The starting design is a 70-residue minibinder whose two helices lie against a DUF2219 domain-containing protein from Rhodobacterales. All structures and binding effects described here are inferred by computation, and none has been measured.

Target sequence: MSTRSRALARSALALAAVALLSTGAAQAQDRIRLGYGRLFVNDSLAQSEDRWQTGGITASRVWGYGFDGALPGRAGDLLELRTHGRAIAPASLHRLDPDDRLYAGVLSAGLHTHFQRRGAEVALGGDLVFTGPRTGIDQVQTAVHDLMGIRPPSSEILDAQIGNGVHPTLVAEIGSTRALGAAGRLRPFAELRWGDETLARAGLDLTLGGFGADALMVREPVTGQRYEVIGAAEPGFSAVFGADIAQVADSVYLPDDRGPDLHASRSRLRAGLHWQGERRSLYYGITRLGREFEGQGEPQLVGAARVSWEF

Starting binder sequence: SRLKYLIKLGNVMNKFFDDLQGVLYKALIDPKPKSLEDKIRLGQEAIQTFADLLKGFADVRAEYRREAAQ

Folding the sequences together gives this model.
Amino acid sequence: MSTRSRALARSALALAAVALLSTGAAQAQDRIRLGYGRLFVNDSLAQSEDRWQTGGITASRVWGYGFDGALPGRAGDLLELRTHGRAIAPASLHRLDPDDRLYAGVLSAGLHTHFQRRGAEVALGGDLVFTGPRTGIDQVQTAVHDLMGIRPPSSEILDAQIGNGVHPTLVAEIGSTRALGAAGRLRPFAELRWGDETLARAGLDLTLGGFGADALMVREPVTGQRYEVIGAAEPGFSAVFGADIAQVADSVYLPDDRGPDLHASRSRLRAGLHWQGERRSLYYGITRLGREFEGQGEPQLVGAARVSWEF
Amino acid sequence: SRLKYLIKLGNVMNKFFDDLQGVLYKALIDPKPKSLEDKIRLGQEAIQTFADLLKGFADVRAEYRREAAQ
């Protein structure tokens, strides 16, 4: 019996015993940890560039009362803590370009719930999004650049970066997973965001293989690539695809009074491969990000990667 | 080599996410009642996770630069 199976058995027995002994207790069932996941994204994973949506990481941990491959019916039963950090950068890290976007360091943390009603899968929650030099993202990038032998961002670039701010942000997604033959799944979805950016998005995800089947999935905000937080995939390979389009009303990263104007229509087109072994898994994918600001001369390719193993 | 230091940076980042998510669990998910003192302590712990991240990256950068200068 695995360490995880023994822990689940002990937790189930403890909950049963508590329920039997606590006949007068109203509502004191503790959630248990059900999973975690993360996804790393960086444009140098797909191109030899270091600009715009240049790099980030998103990590999730999930608590609830159990997971049997389906989302619970009640909002609040399954809770996700989501944390995210990224850098947004102009093409030149050494000289300001008035036609290019400003540097932004971004950190966020928030609470999200995942539930379903009649096959509609809902993710609803909120983040506090921190921007500016106080995030320390510029210091993190400087350290990474030093280790890679790359010149760090200049004081000219960093002095002009998006300023310190705290942006309460609402995030909502609804989607519906539909079987596509014996080995595939197609998932139309829609998303609303209101906070650091204000946007509405609609799209599709397609998976051929076991990736994401009977899983809890979370969507990484830069590329839109989903990653497993509670996984159940059988060993094997999967091909993963997706596309979406958003209408953007405003963005703290593309403010009206500095730098270029935001481009109101954003697109994402993604493709990737997932391999599931017995104790390891690997994901690699590429997303084509459409233009995000007026005067952006080309789309951007951003890579996404995850490596997992158990000892 | 540079791999040694990249691994150290990864460890600093992993510790940051683990510590921050631990604080957020206590603050937002744990049903236990919290006194004002408990809330202040959790806020201090959250601030400390960010300070530890920045110090950890600065320390690894400084160590790398000292060895690279030899």

The binder's first helix runs across the target's strands, mixing hydrophobic packing with polar bonds to the target's Arg38 and Arg61. The second follows a helical stretch of the target that includes Val140, Asp146 and Leu147. Each design below modifies the incumbent, the best design so far, and is judged against it.

The first design, R61M, replaces a second-helix arginine that rests on the target's Ala143 and forms a salt bridge with Asp146. The substitution is predicted to be tolerated, and the starting design remains the incumbent. Methionine lies against the target's Ala143, Asp146 and Leu147, so added packing may offset the lost charge pair.

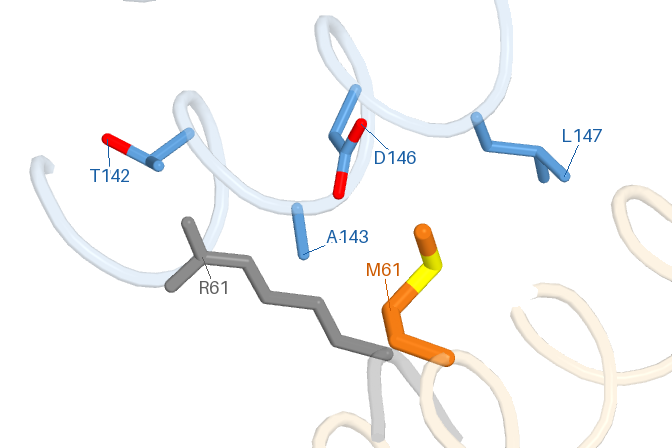
R61M, with the old side chain in gray, the new one in orange, and target residues Thr142, Ala143, Asp146 and Leu147 in blue. These views use one predicted model apiece and draw its polar contacts as dashes; the text follows the consensus of the predictions, so the two can differ.

Next comes L20F/L28F/R65Q. The binder's Leu20 sits on the target's Thr83, Leu28 grazes its Leu81 and Leu111, and Arg65 pairs with its Asp146. The modelled interface deteriorates sharply. No reliable bound arrangement emerges, so there are no new contacts to inspect. Crowding by the larger rings and loss of the salt bridge are both plausible causes.

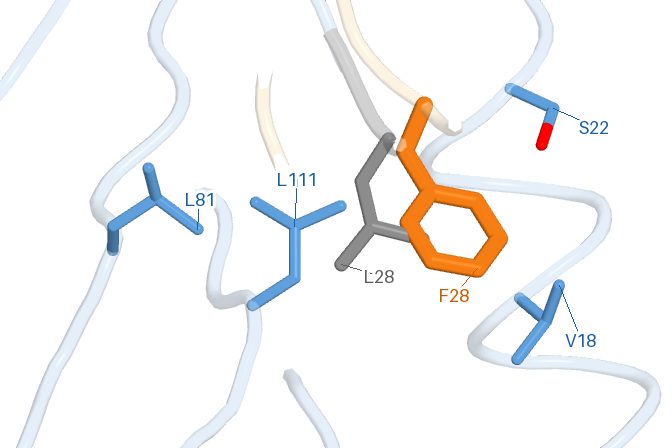
L28F, shown with target residues Val18, Ser22, Leu81 and Leu111.

M13I changes a first-helix methionine that only brushes the target's Val140. Predicted binding is essentially unchanged, and the substitution is not kept. Isoleucine makes a similarly faint contact with the target's Ile57, suggesting that neither side chain contributes much.

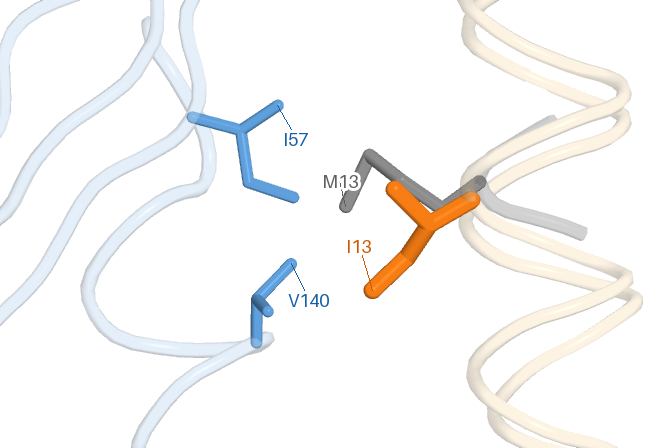
M13I beside the target's Ile57 and Val140.

L20Q/Y25F/Y64M alters binder residues that rest on the target's Thr83, Trp63 and Leu147, respectively. The combination is predicted to be severely damaging. The binder cannot be placed with confidence, which leaves the cause open. Putting a polar amide at a packed leucine site could be costly, as could removing the ring at position 64.

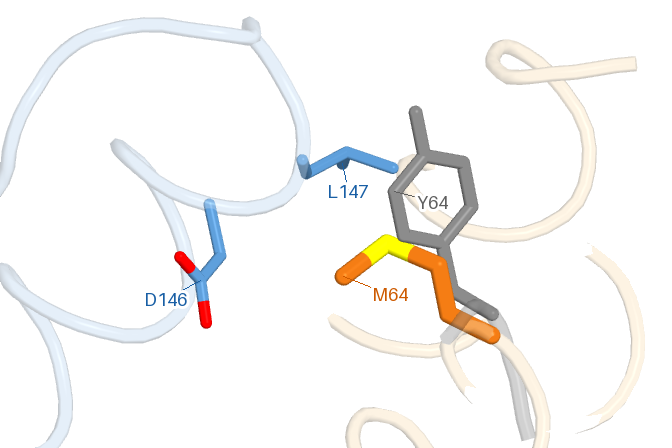
Y64M with the target's Asp146 and Leu147.

In Q21F, the outgoing glutamine hydrogen-bonds to the target's Arg61, Thr83 and Ala59 backbone, and also leans on that arginine. The modelled interface improves, making this design the incumbent. Phenylalanine spreads over the target's Tyr36, Ala59, Ser60, Arg61, Leu81 and Thr83, while the binder's Leu28 settles against Leu81. A broad ring probably suits this strand surface because it covers nonpolar atoms without the cost of stripping water from an amide.

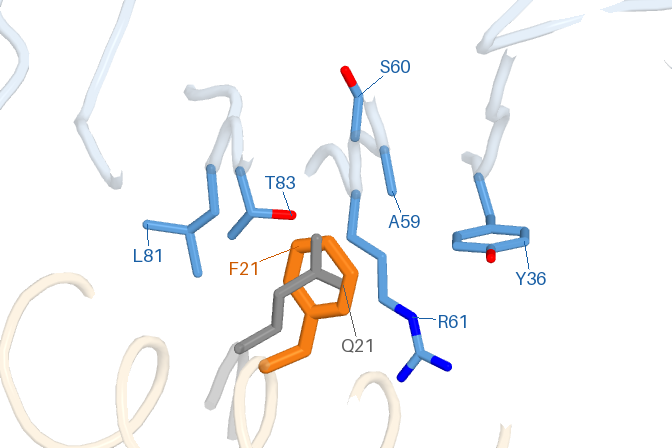
Q21F among target residues Tyr36, Ala59, Ser60, Arg61, Leu81 and Thr83.

With Phe21 in place, P31F replaces a loop proline in glancing contact with the target's Ala25 and Asp30. This is predicted to be damaging, so proline stays. The ring does reach the target's Ser22 and Ala25, and the contacts alone do not explain the loss. Proline's restricted backbone may help shape the turn between the binder's helices.

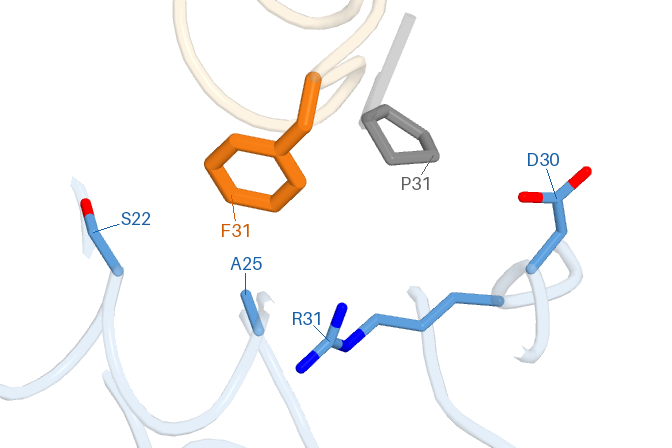
P31F near target residues Ser22, Ala25, Asp30 and Arg31.

L24M exchanges a first-helix leucine lying against the target's Leu81 and Ala109. The modelled interface improves greatly, and Met24 joins Phe21 in the incumbent. Methionine keeps those partners and adds the target's Thr83 and Gly110. Its longer, unbranched chain can presumably follow the shallow surface left by small alanine and glycine residues more closely than leucine can.

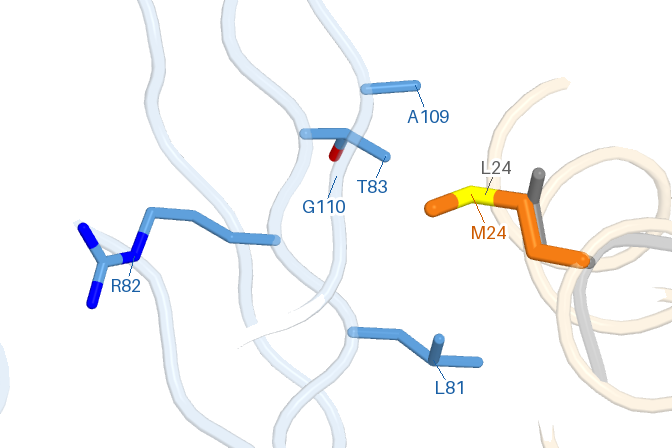
L24M with target residues Leu81, Arg82, Thr83, Ala109 and Gly110.

F17S removes a binder ring that covers the target's Ile57 and Ala59. Predicted binding holds about level, and the incumbent stands. Serine only skims the target's Arg61, while the binder's Leu6 gains contact with the target's Leu147. The ring appears dispensable, though shifts elsewhere may compensate for it.

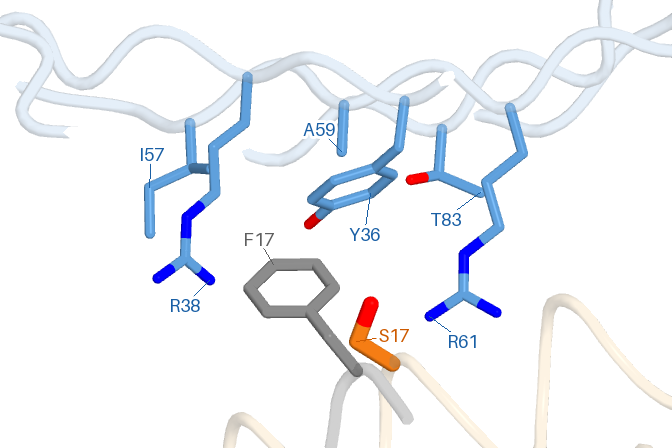
F17S with target residues Tyr36, Arg38, Ile57, Ala59, Arg61 and Thr83.

Y64M now appears alone, replacing the second-helix tyrosine that rests on the target's Leu147. It is predicted to be strongly damaging. Methionine still reaches Leu147 and also meets Asp146, so lost partners are not the explanation. A flat, rigid ring may cover that leucine better than a flexible chain does. This substitution could also have contributed to the outcome of L20Q/Y25F/Y64M.

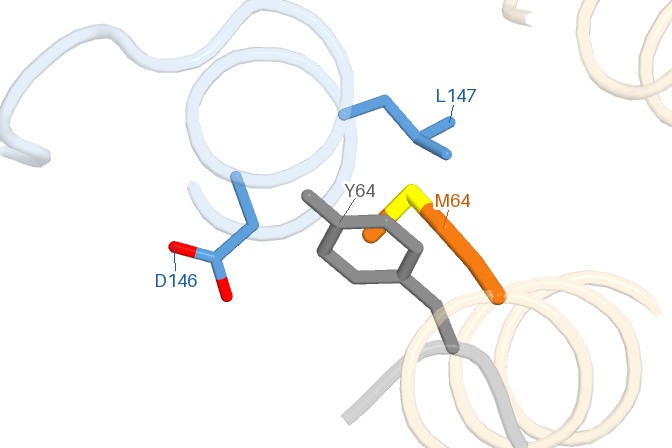
Y64M as a single substitution, beside the target's Asp146 and Leu147.

F17V/L20I/L54A spans both helices. The binder's Phe17 contacts the target's Ile57 and Ala59, Leu20 its Thr83, and Leu54 its Gly136 and Gln139. Here the modelled interface deteriorates. Valine and alanine make no lasting target contact, and isoleucine hardly reaches Thr83. Since serine is tolerated at position 17, thinner packing at 20 or 54 seems the likelier cause, although the effects are not separated.

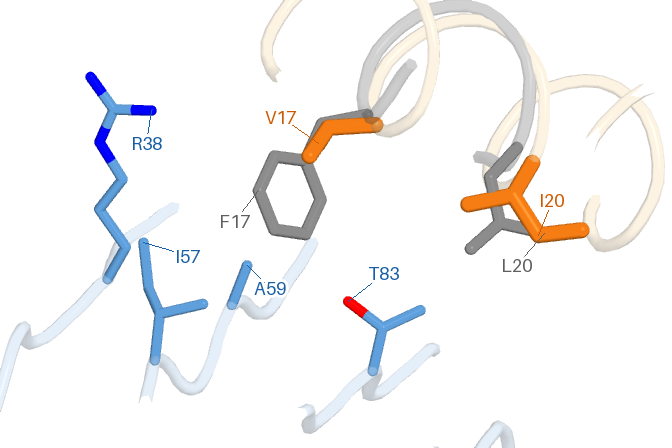
F17V and L20I with target residues Arg38, Ile57, Ala59 and Thr83.

The next design is F21L/K39Y/F57V. The binder's Phe21 covers the target's Ala59, Ser60, Arg61, Leu81 and Thr83, Lys39 has no regular target partner, and Phe57 lies on the target's Val140 and Ala143. Together the substitutions are predicted to be damaging. Leu21 loses Ala59 and Ser60, Tyr39 stays off the target, and Val57 retains only Val140. Reduced coverage of the strands is a plausible reason, but this design cannot assign the blame.

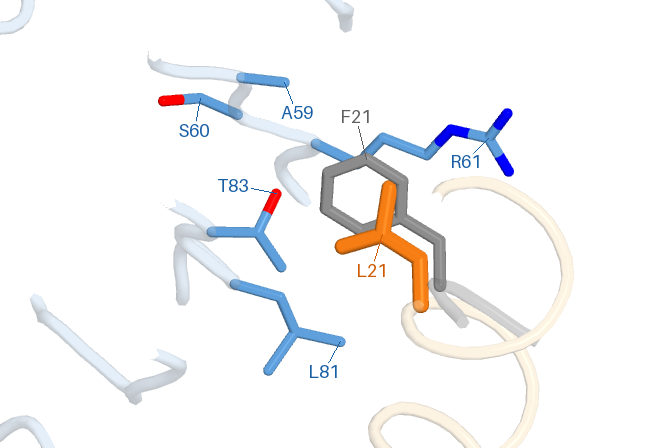
F21L against target residues Ala59, Ser60, Arg61, Leu81 and Thr83.

F17Q/F50H/Y64F changes three aromatic binder residues: Phe17 on the target's Ile57 and Ala59, Phe50 on its Leu107, and Tyr64 on its Leu147. The set is predicted to be highly advantageous, and all three enter the incumbent. Gln17 hydrogen-bonds to the target's Arg38. His50 sits against the target's Thr135 and bonds to its backbone, while Phe64 keeps a ring on Leu147. The binder's Leu6 and Leu9 also gain packing on the target's Leu147 and Val144, respectively. Supplying partners for polar target groups while preserving aromatic cover may explain the gain, though no single substitution can claim it.

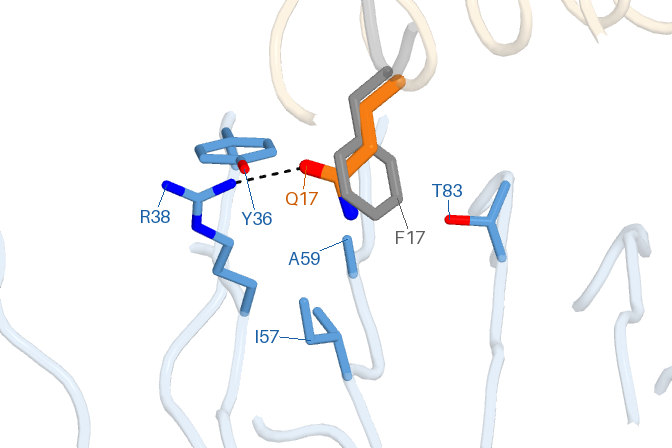
F17Q with target residues Tyr36, Arg38, Ile57, Ala59 and Thr83.

On that background, M24H replaces the methionine spanning the target's Leu81, Thr83, Ala109 and Gly110. The modelled interface deteriorates, and methionine is retained. Histidine reaches only Leu81 and Ala109, as leucine does at this position. Its rigid, polar ring probably fits this largely nonpolar patch less well than a pliable chain.

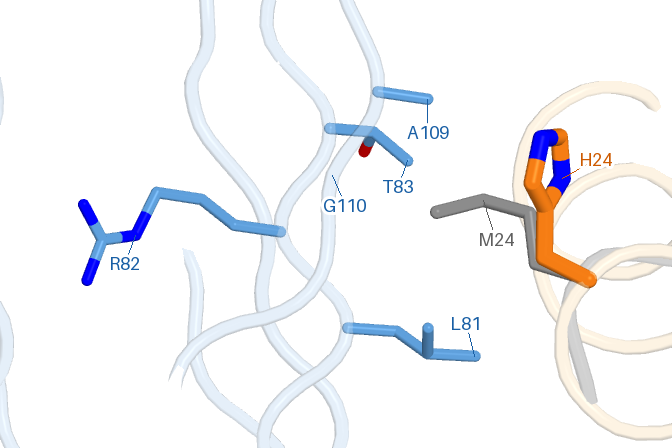
M24H among target residues Leu81, Arg82, Thr83, Ala109 and Gly110.

F57V, on its own, shrinks the binder side chain that covers the target's Val140 and Ala143. The change is predicted to be tolerated, without displacing the incumbent. Valine keeps the contact with Val140, which may be all this position needs. That points toward F21L as the liability in F21L/K39Y/F57V, although the backgrounds differ and K39Y is never tested alone.

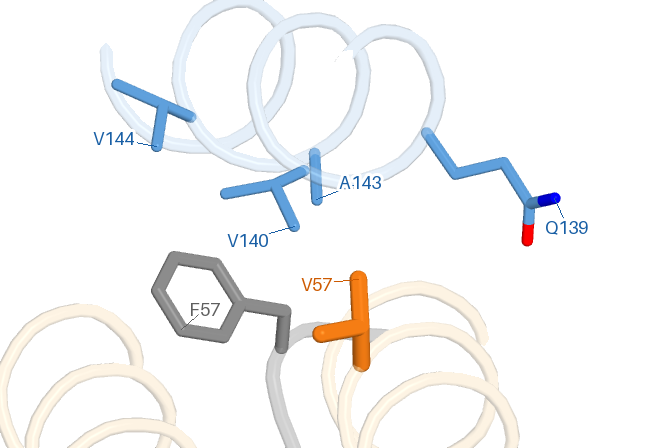
F57V beside target residues Gln139, Val140, Ala143 and Val144.

The best design overall carries F17Q/Q21F/L24M/F50H/Y64F. Its interface is modelled with confidence, and its predicted binding is far better than that of the starting design.

Final binder sequence: SRLKYLIKLGNVMNKFQDDLFGVMYKALIDPKPKSLEDKIRLGQEAIQTHADLLKGFADVRAEFRREAAQ

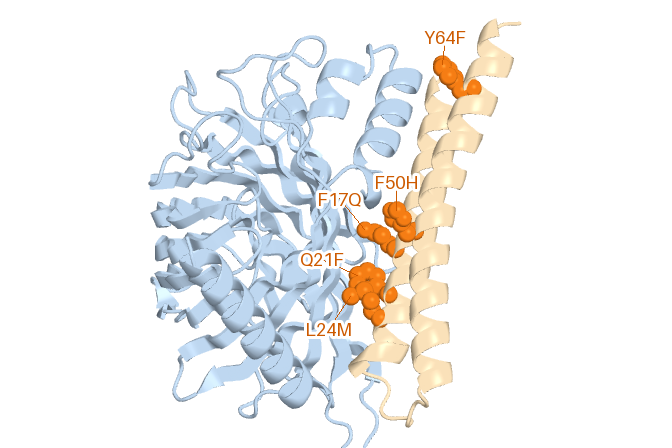
The whole final complex, with the target in pale blue, the binder in pale orange, and side chains that differ from the start as orange spheres.

Against this target, the predictions favor close hydrophobic coverage of the strands. The clearest preferences are a broad phenylalanine ring at binder position 21, over the target's Ala59, Ser60 and Arg61, and a flexible methionine at 24, reaching its Ala109 and Gly110. On the helical side, they favor an aromatic residue at 64 against the target's Leu147. Glutamine at 17 and histidine at 50, bonding to the target's Arg38 and Thr135 backbone, are favored as a set with Phe64.

Binder positions 13, 17, 57 and 61 each tolerate the single replacement tried, so even a ring or salt bridge at the interface can be expendable. The predictions argue against histidine at 24, methionine at 64 and phenylalanine in place of the loop's Pro31. With less certainty, they favor keeping the binder's Leu20, since every design that changes it fares worse, though always alongside other substitutions.